A tryptophan on one helix of the target, flanked by a methionine, a glutamate and an arginine, is the landmark of this binding site. The target is a DNA-binding MarR family transcriptional regulator from Actinomycetes, possibly just one domain of it, and the binder is a 73-residue minibinder. All structures and binding effects here come from computation rather than measurement.

Target sequence: MDKAYETAKTLMELAWWVQRKGPIRSGLEPLPAAERAVLRYLEHHDGAGVTEVGSALNMKTSNVSAVVRALSERGLVEKSSDPRDKRKSLLHRTDLARANKGRIDAAVTGALEEVLGELSPEHRESLFDSLEALSEVASRLRPYG

Starting binder: SLTYEDIKNNPAYQIQAMLFKKQYADVLGVDPEEENLSEEKLRKLYTLFALFLDLDDKGYTDEKIEEIFKKIL

Predicted complex (target, then binder):
């Protein structure tokens, strides 16, 4: 029995169902994958330029610009001028984008809290005890880390 | 979009395809728990899974995707 394969399969199934609960319970309309990727990048890189986003996400600059335009039309991204080069724009998440992220996170947490409350105390404790080990695995799998 | 060979050669996509099968089993007309599918069944499943991924990437909800599958199946 391959324990690494079983672990991967279990984690992937958990992630599959968790990811489907968040958007539905938040009440927010889903975004296309490219728009989600840009927002996720900006979550940790506020003020990034279009070229930086393109390099990080392996996207052509024209595609990034189109995605940013769509996000701006949704009120989720705004631009500021680069003080070092006014021809360049810096990209920021709006207050609405930050609030939407908070709603999605709360929906995911709420769904998990309901399920965790239905587990046996033994299973709940085992799951919580494993979180540090799982975090270490995730850290070692991260491509730039 | 992914091809049959792309999915066949990637265990992570194979796992996701089987999860897709479980989630949409009713509209697909398949047994959600059936394993060891024939090549014919796998080719059909992987084709629909690739379509699912394209729709999901465009931001379609699970409900809308199911509606699309009801129309084409």
């Amino acid at each position: 029995m391959d324990k690494a394969y079983e672990t991967a399969k279990t984690l992937m199934e958990l992630a599959w169902w968790v990811q489907r609960k968040g958007p539905i319970r938040s009440g927010l309309e889903p975004l296309p994958a490219a728009e989600r990727a840009v927002l996720r990048y900006l979550e940790h890189h506020d003020g990034a330029g279009v070229t930086e986003v393109g390099s990080a996400l392996n996207m052509k600059t024209s595609n990034v610009s189109a995605v940013v335009r769509a996000l701006s039309e949704r009120g989720l991204v705004e631009k500021s001028s680069d003080p070092r080069d006014k021809r360049k724009s810096l990209l920021h998440r709006t207050d609405l984008a930050r609030a939407n992220k908070g709603r999605i996170d709360a929906a995911v947490t709420g769904a998990l809290e309901e399920v965790l409350g239905e587990l046996s105390p033994e299973h709940r404790e085992s799951l919580f005890d494993s979180l540090e080990a799982l975090s270490e695995v995730a850290s070692r799998l991260r491509p730039y880390g | 979009s992914l091809t049959y060979e792309d999915i066949k050669n990637n265990p992570a996509y194979q796992i996701q395809a089987m999860l897709f099968k479980k989630q949409y089993a009713d509209v697909l007309g398949v047994d959600p728990e059936e394993e060891n599918l024939s090549e014919e069944k796998l080719r059909k499943l992987y084709t629909l899974f690739a379509l699912f991924l394209d729709l999901d990437d465009k931001g379609y909800t699970d409900e809308k995707i199911e509606e699309i599958f009801k129309k084409i199946l």

The binder's second and third helices face that tryptophan, Trp16, while the end of the third helix and the following loop meet the target's Pro30 to Ala33. Every change is made in the binder, and each mutant is built on and compared with the best design so far.

Problem: What happens with methionine in place of Ile15 and lysine in place of Gln23?

Solution: The predicted effect is strongly negative. Ile15 rests against the target's Tyr5, Lys9 and Met12, and Gln23 hydrogen-bonds to its Trp16 and Arg20. The mutant has no reliable placement. Lysine may be repelled by Arg20, but either change could be responsible.

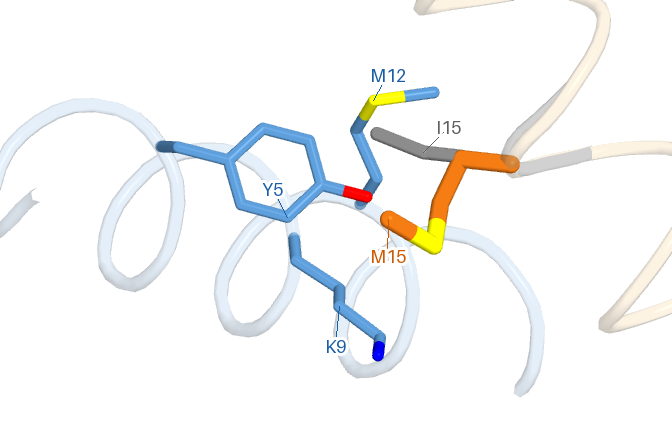
Methionine in place of Ile15, overlaid on the earlier pose near the target's Tyr5, Lys9 and Met12, with the old side chain gray, the new orange and target residues blue. Each close-up shows one of several predicted models, with close polar atoms joined by dashes; some don't hold up in repeat predictions, and the text doesn't count them.

Problem: How does phenylalanine in place of Leu19 fare?

Solution: It is predicted to be tolerated, without clear gain, and is not kept. The ring retains leucine's contacts with the target's Glu13 and Trp16 and reaches Met12. Binder Phe52 gains contact with target Arg20, but the Ile15–Lys9 contact and Gln23–Arg20 hydrogen bond disappear, perhaps cancelling the benefit.

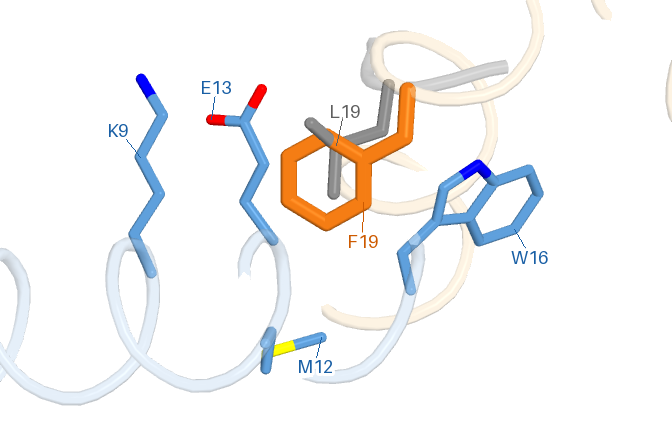
Phenylalanine in place of Leu19, beside the target's Met12, Glu13 and Trp16.

Problem: What does arginine in place of Phe52 do?

Solution: It is predicted to diminish binding sharply. Phe52, on the third helix, lies against the target's Trp16, and with arginine no dependable complex emerges. Trading a nonpolar ring for a positive charge near target Arg20 is a plausible cause.

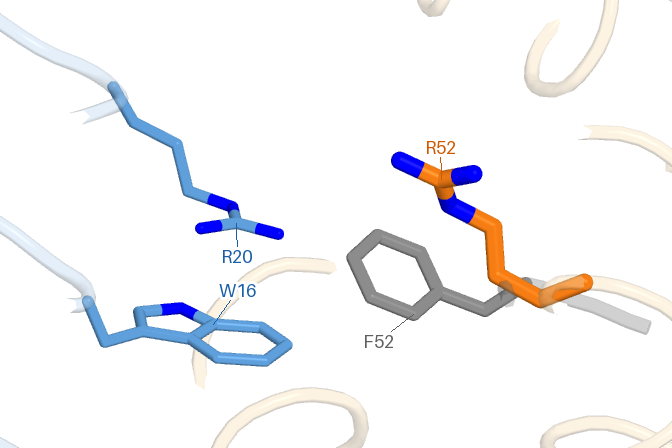
Arginine in place of Phe52, with the target's Trp16 and Arg20.

Problem: What follows from arginine in place of Leu19 and asparagine in place of Asp62?

Solution: The modelled interface deteriorates badly, leaving the binder's position uncertain. Arginine puts a charge where leucine covered the target's Trp16, and neutral asparagine cannot reproduce Asp62's salt bridge to target Arg20. Either could hurt.

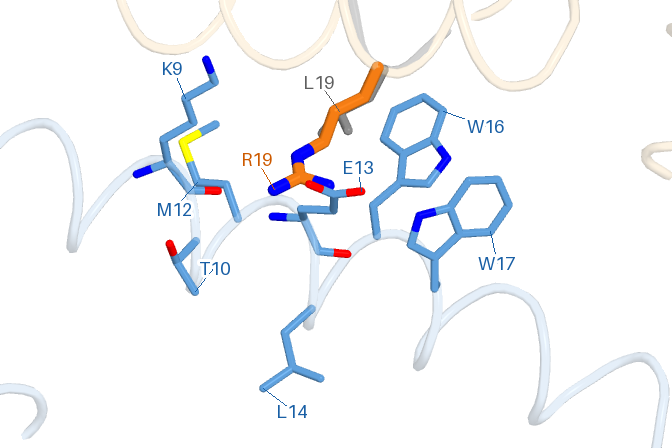
Arginine in place of Leu19, overlaid on the earlier pose near the target's Glu13 and Trp16.

Problem: How does glycine in place of Ala12 compare?

Solution: Predicted binding is essentially unchanged, and alanine stays. Its methyl group touches the target's Met12, whereas glycine only grazes that residue, so this contact seems to contribute little.

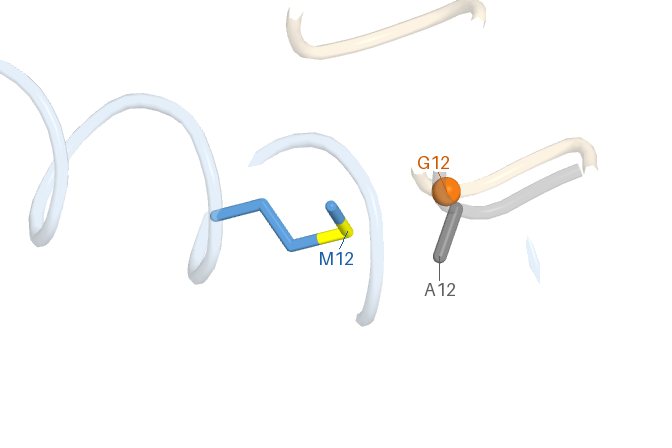
Glycine in place of Ala12, next to the target's Met12.

Problem: What comes of asparagine in place of Lys22 and tyrosine in place of Gln23?

Solution: This mutant is predicted to bind worse, and its placement is uncertain. Lys22 only brushes the target's Glu13, while Gln23 hydrogen-bonds to Trp16 and Arg20 and leans on Trp17. Bulky tyrosine may not fit there, though the lost lysine charge could also matter.

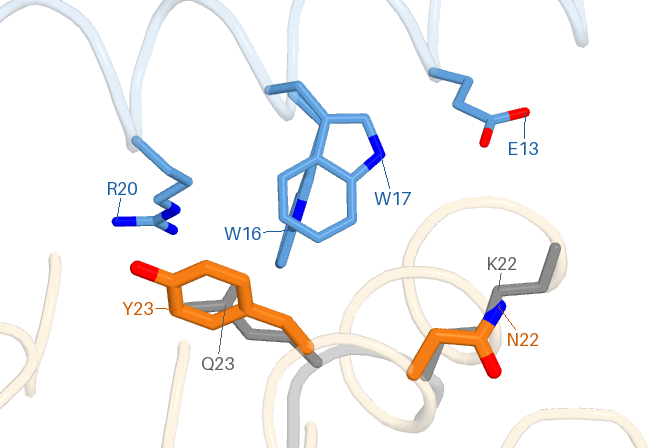
Tyrosine in place of Gln23 and asparagine in place of Lys22, near the target's Glu13, Trp16, Trp17 and Arg20.

Problem: What is the effect of leucine in place of Phe52?

Solution: The predicted effect is negative, though milder than with arginine. Leucine scarcely reaches the target's Trp16 and Arg20. Being nonpolar is apparently not enough here, and the ring's size and flat face probably count.

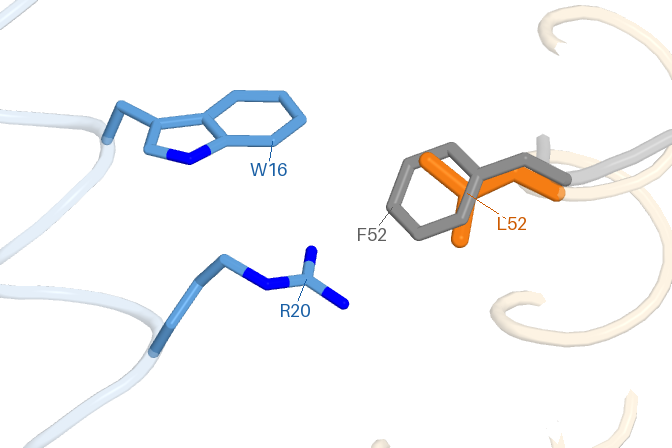
Leucine in place of Phe52, facing the target's Trp16 and Arg20.

Problem: What about aspartate in place of Phe20?

Solution: The change is predicted to be very damaging, and no trustworthy arrangement is found. Phe20 also presses on the target's Trp16. A short, charged side chain would cover less of the tryptophan and be costly to bury.

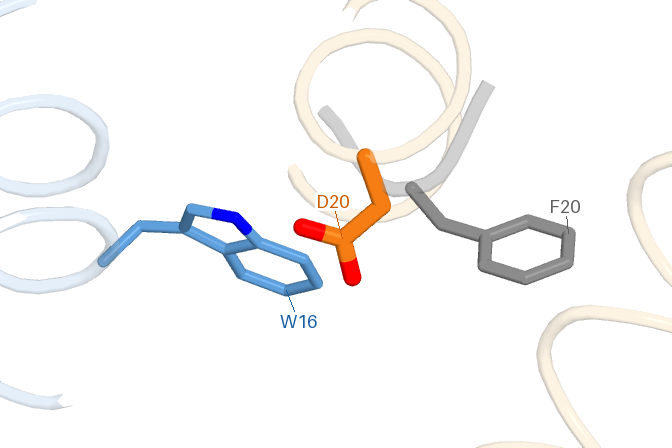
Aspartate in place of Phe20, overlaid on the earlier pose beside the target's Trp16.

Problem: How does phenylalanine in place of Leu19 do alongside serine in place of Thr61?

Solution: The pair is predicted to boost binding, and both are carried forward. Phe19 again adds contact with the target's Met12, with the same losses at Lys9 and Arg20. In the binder's loop, serine touches target Pro30 just as threonine did. Since Phe19 alone was neutral, serine seems to contribute, alone or with the ring, though the contacts do not show how.

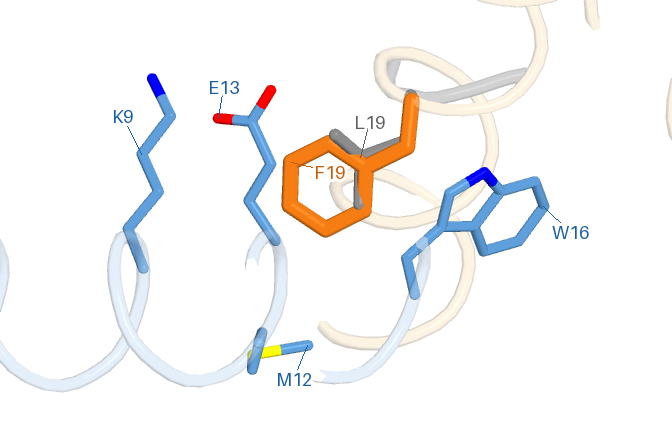
Phenylalanine in place of Leu19, among the target's Lys9, Met12, Glu13 and Trp16.

Problem: What results from phenylalanine in place of Asp57?

Solution: The mutant is predicted to bind much worse. Asp57 sits against the target's Ala33, joined by a backbone hydrogen bond. Phenylalanine contacts Ala34 instead, and both that bond and Ser61's contact with target Pro30 vanish. The ring probably displaces this region, and a new salt bridge from binder Asp56 to target Arg36 does not compensate.

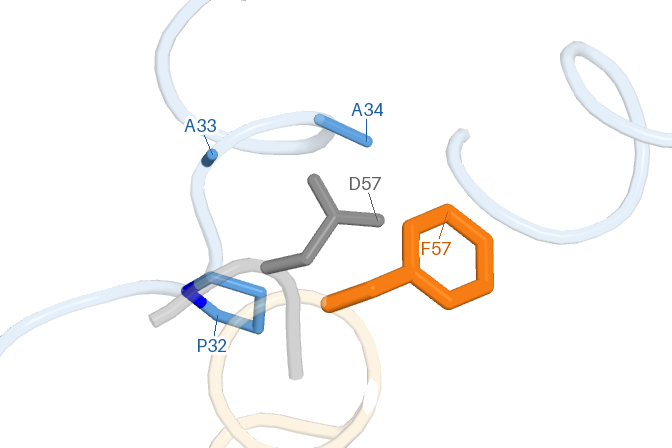
Phenylalanine in place of Asp57, near the target's Pro32, Ala33 and Ala34.

Problem: With Phe19 and Ser61 present, what does glycine in place of Ala12 do?

Solution: The predicted effect is again neutral, so alanine remains. Both residues now make only glancing contact with the target's Met12.

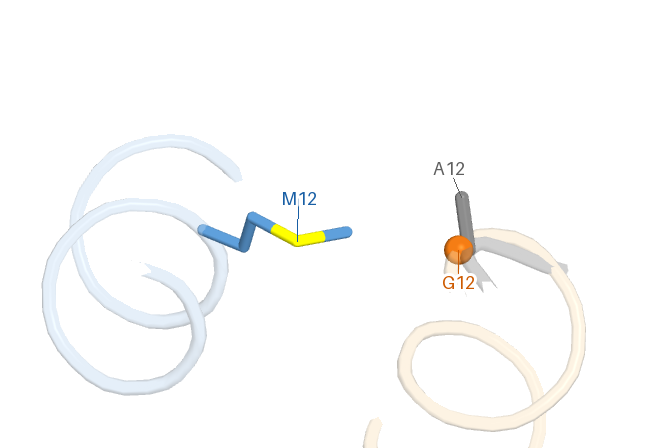
Glycine in place of Ala12, near the target's Met12.

Problem: What if glycine in place of Ala12 comes with phenylalanine in place of Tyr24?

Solution: The modelled interface improves, and both changes are kept. Position 12 still just skims the target's Met12, and neither ring at 24 holds a lasting target contact. Glycine alone was neutral, which points to removal of the tyrosine hydroxyl, perhaps acting through the binder's own packing.

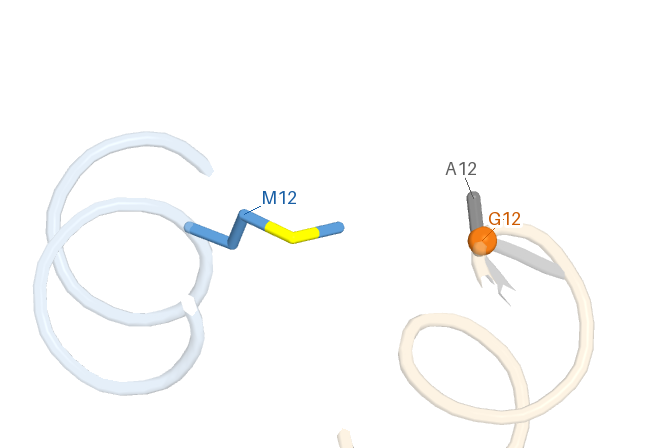
Glycine in place of Ala12, shown with the target's Met12.

Problem: How do lysine in place of Phe19 and isoleucine in place of Lys58 fare?

Solution: Together they are predicted to diminish binding severely, with no well-defined complex. Phe19 spans the target's Met12, Glu13 and Trp16, while Lys58 hardly meets Pro32. Losing the ring is the likelier cause, though the changes are not separated.

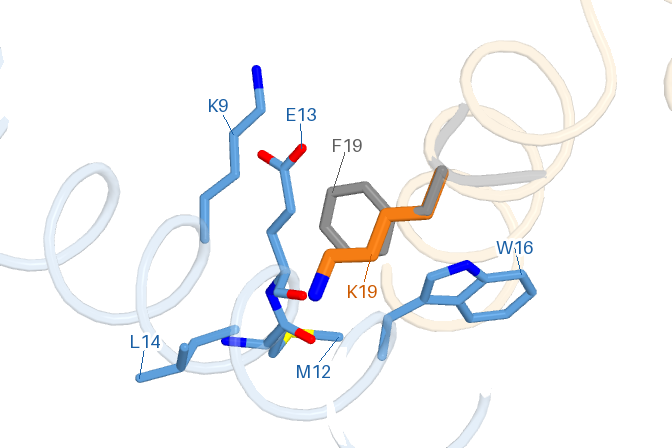
Lysine in place of Phe19, overlaid on the earlier pose near the target's Met12, Glu13 and Trp16.

Problem: What happens with tyrosine in place of Phe19 and aspartate in place of Ser61?

Solution: The predicted effect is heavily negative. Tyrosine keeps the target's Glu13 and Trp16 but loses Met12, and aspartate still touches Pro30. Binder Lys22 loses the salt bridge it has by now formed with target Glu13, while the Asp56–Arg36 bridge appears. Either added polar group may be poorly accommodated.

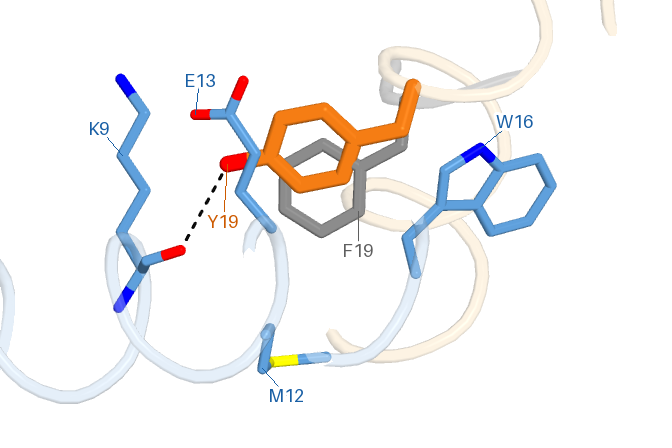
Tyrosine in place of Phe19, beside the target's Met12, Glu13 and Trp16.

Problem: What does leucine in place of Gly59 do?

Solution: It is predicted to be highly damaging. This loop glycine lightly contacts the target's Pro30, Leu31 and Pro32. Leucine settles against Pro30, but binder Asp57 loses its hold on Ala33, backbone bond included, and Ser61 leaves Pro30. The loop may need glycine's small size or backbone freedom.

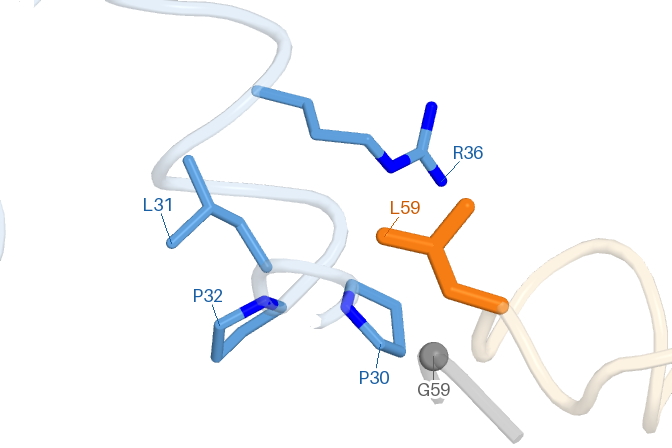
Leucine in place of Gly59, by the target's Pro30, Leu31, Pro32 and Arg36.

Problem: What is the effect of phenylalanine in place of Met18?

Solution: The change is predicted to be advantageous and is kept. Neither side chain at this second-helix position consistently contacts the target, so the contacts leave the gain unexplained.

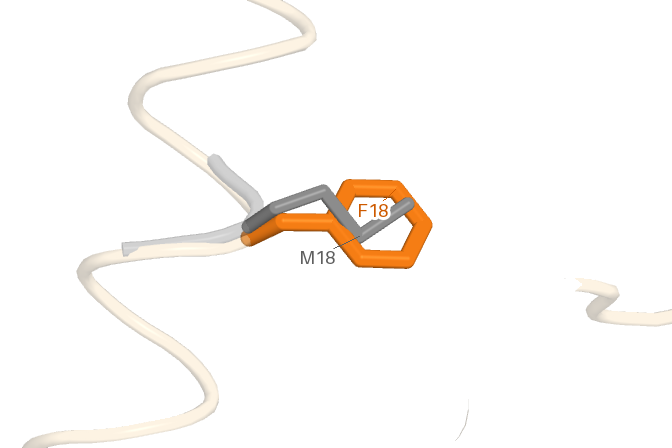
Phenylalanine in place of Met18, with no target residue close enough to be drawn.

This mutant is the best overall and is predicted to bind far better than the start, with a confidently modelled interface. It carries Gly12, Phe18, Phe19, Phe24 and Ser61.

Final binder: SLTYEDIKNNPGYQIQAFFFKKQFADVLGVDPEEENLSEEKLRKLYTLFALFLDLDDKGYSDEKIEEIFKKIL

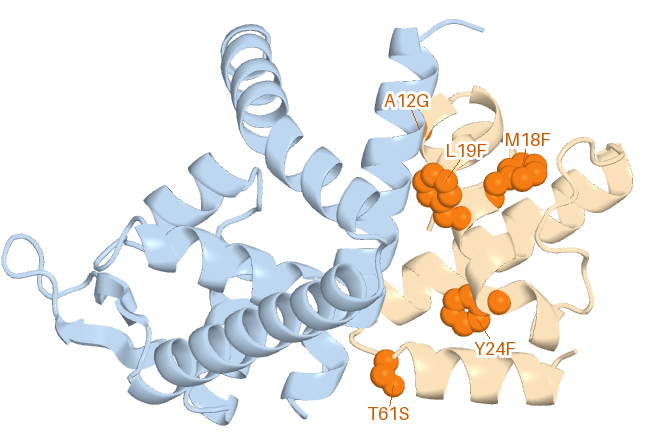
The final complex, with the target pale blue, the binder pale orange and changed side chains as orange spheres.

The predictions favor surrounding the target's Trp16 with aromatic rings, supplied by binder Phe19, Phe20, Phe49 and Phe52, although leucine also serves at 19. Binder Gln16 touches the same tryptophan, Gln23 hydrogen-bonds to it, and Ile15 and Phe19 cover target Met12. Around this patch, complementary charges pair binder Lys22 with target Glu13, and Asp56 and Asp62 with Arg20.

At the neighboring patch, the models favor compact residues: Asp57 with its backbone bond to target Ala33, glycine at 59, and serine at 61 against Pro30. Phenylalanines at 18 and 24 appear to help indirectly. The predictions argue against charges at 19, 20 or 52, a smaller side chain at 52, and bulk at 57 or 59. Replacing Gln23 also looks risky, though it is only tried alongside other changes.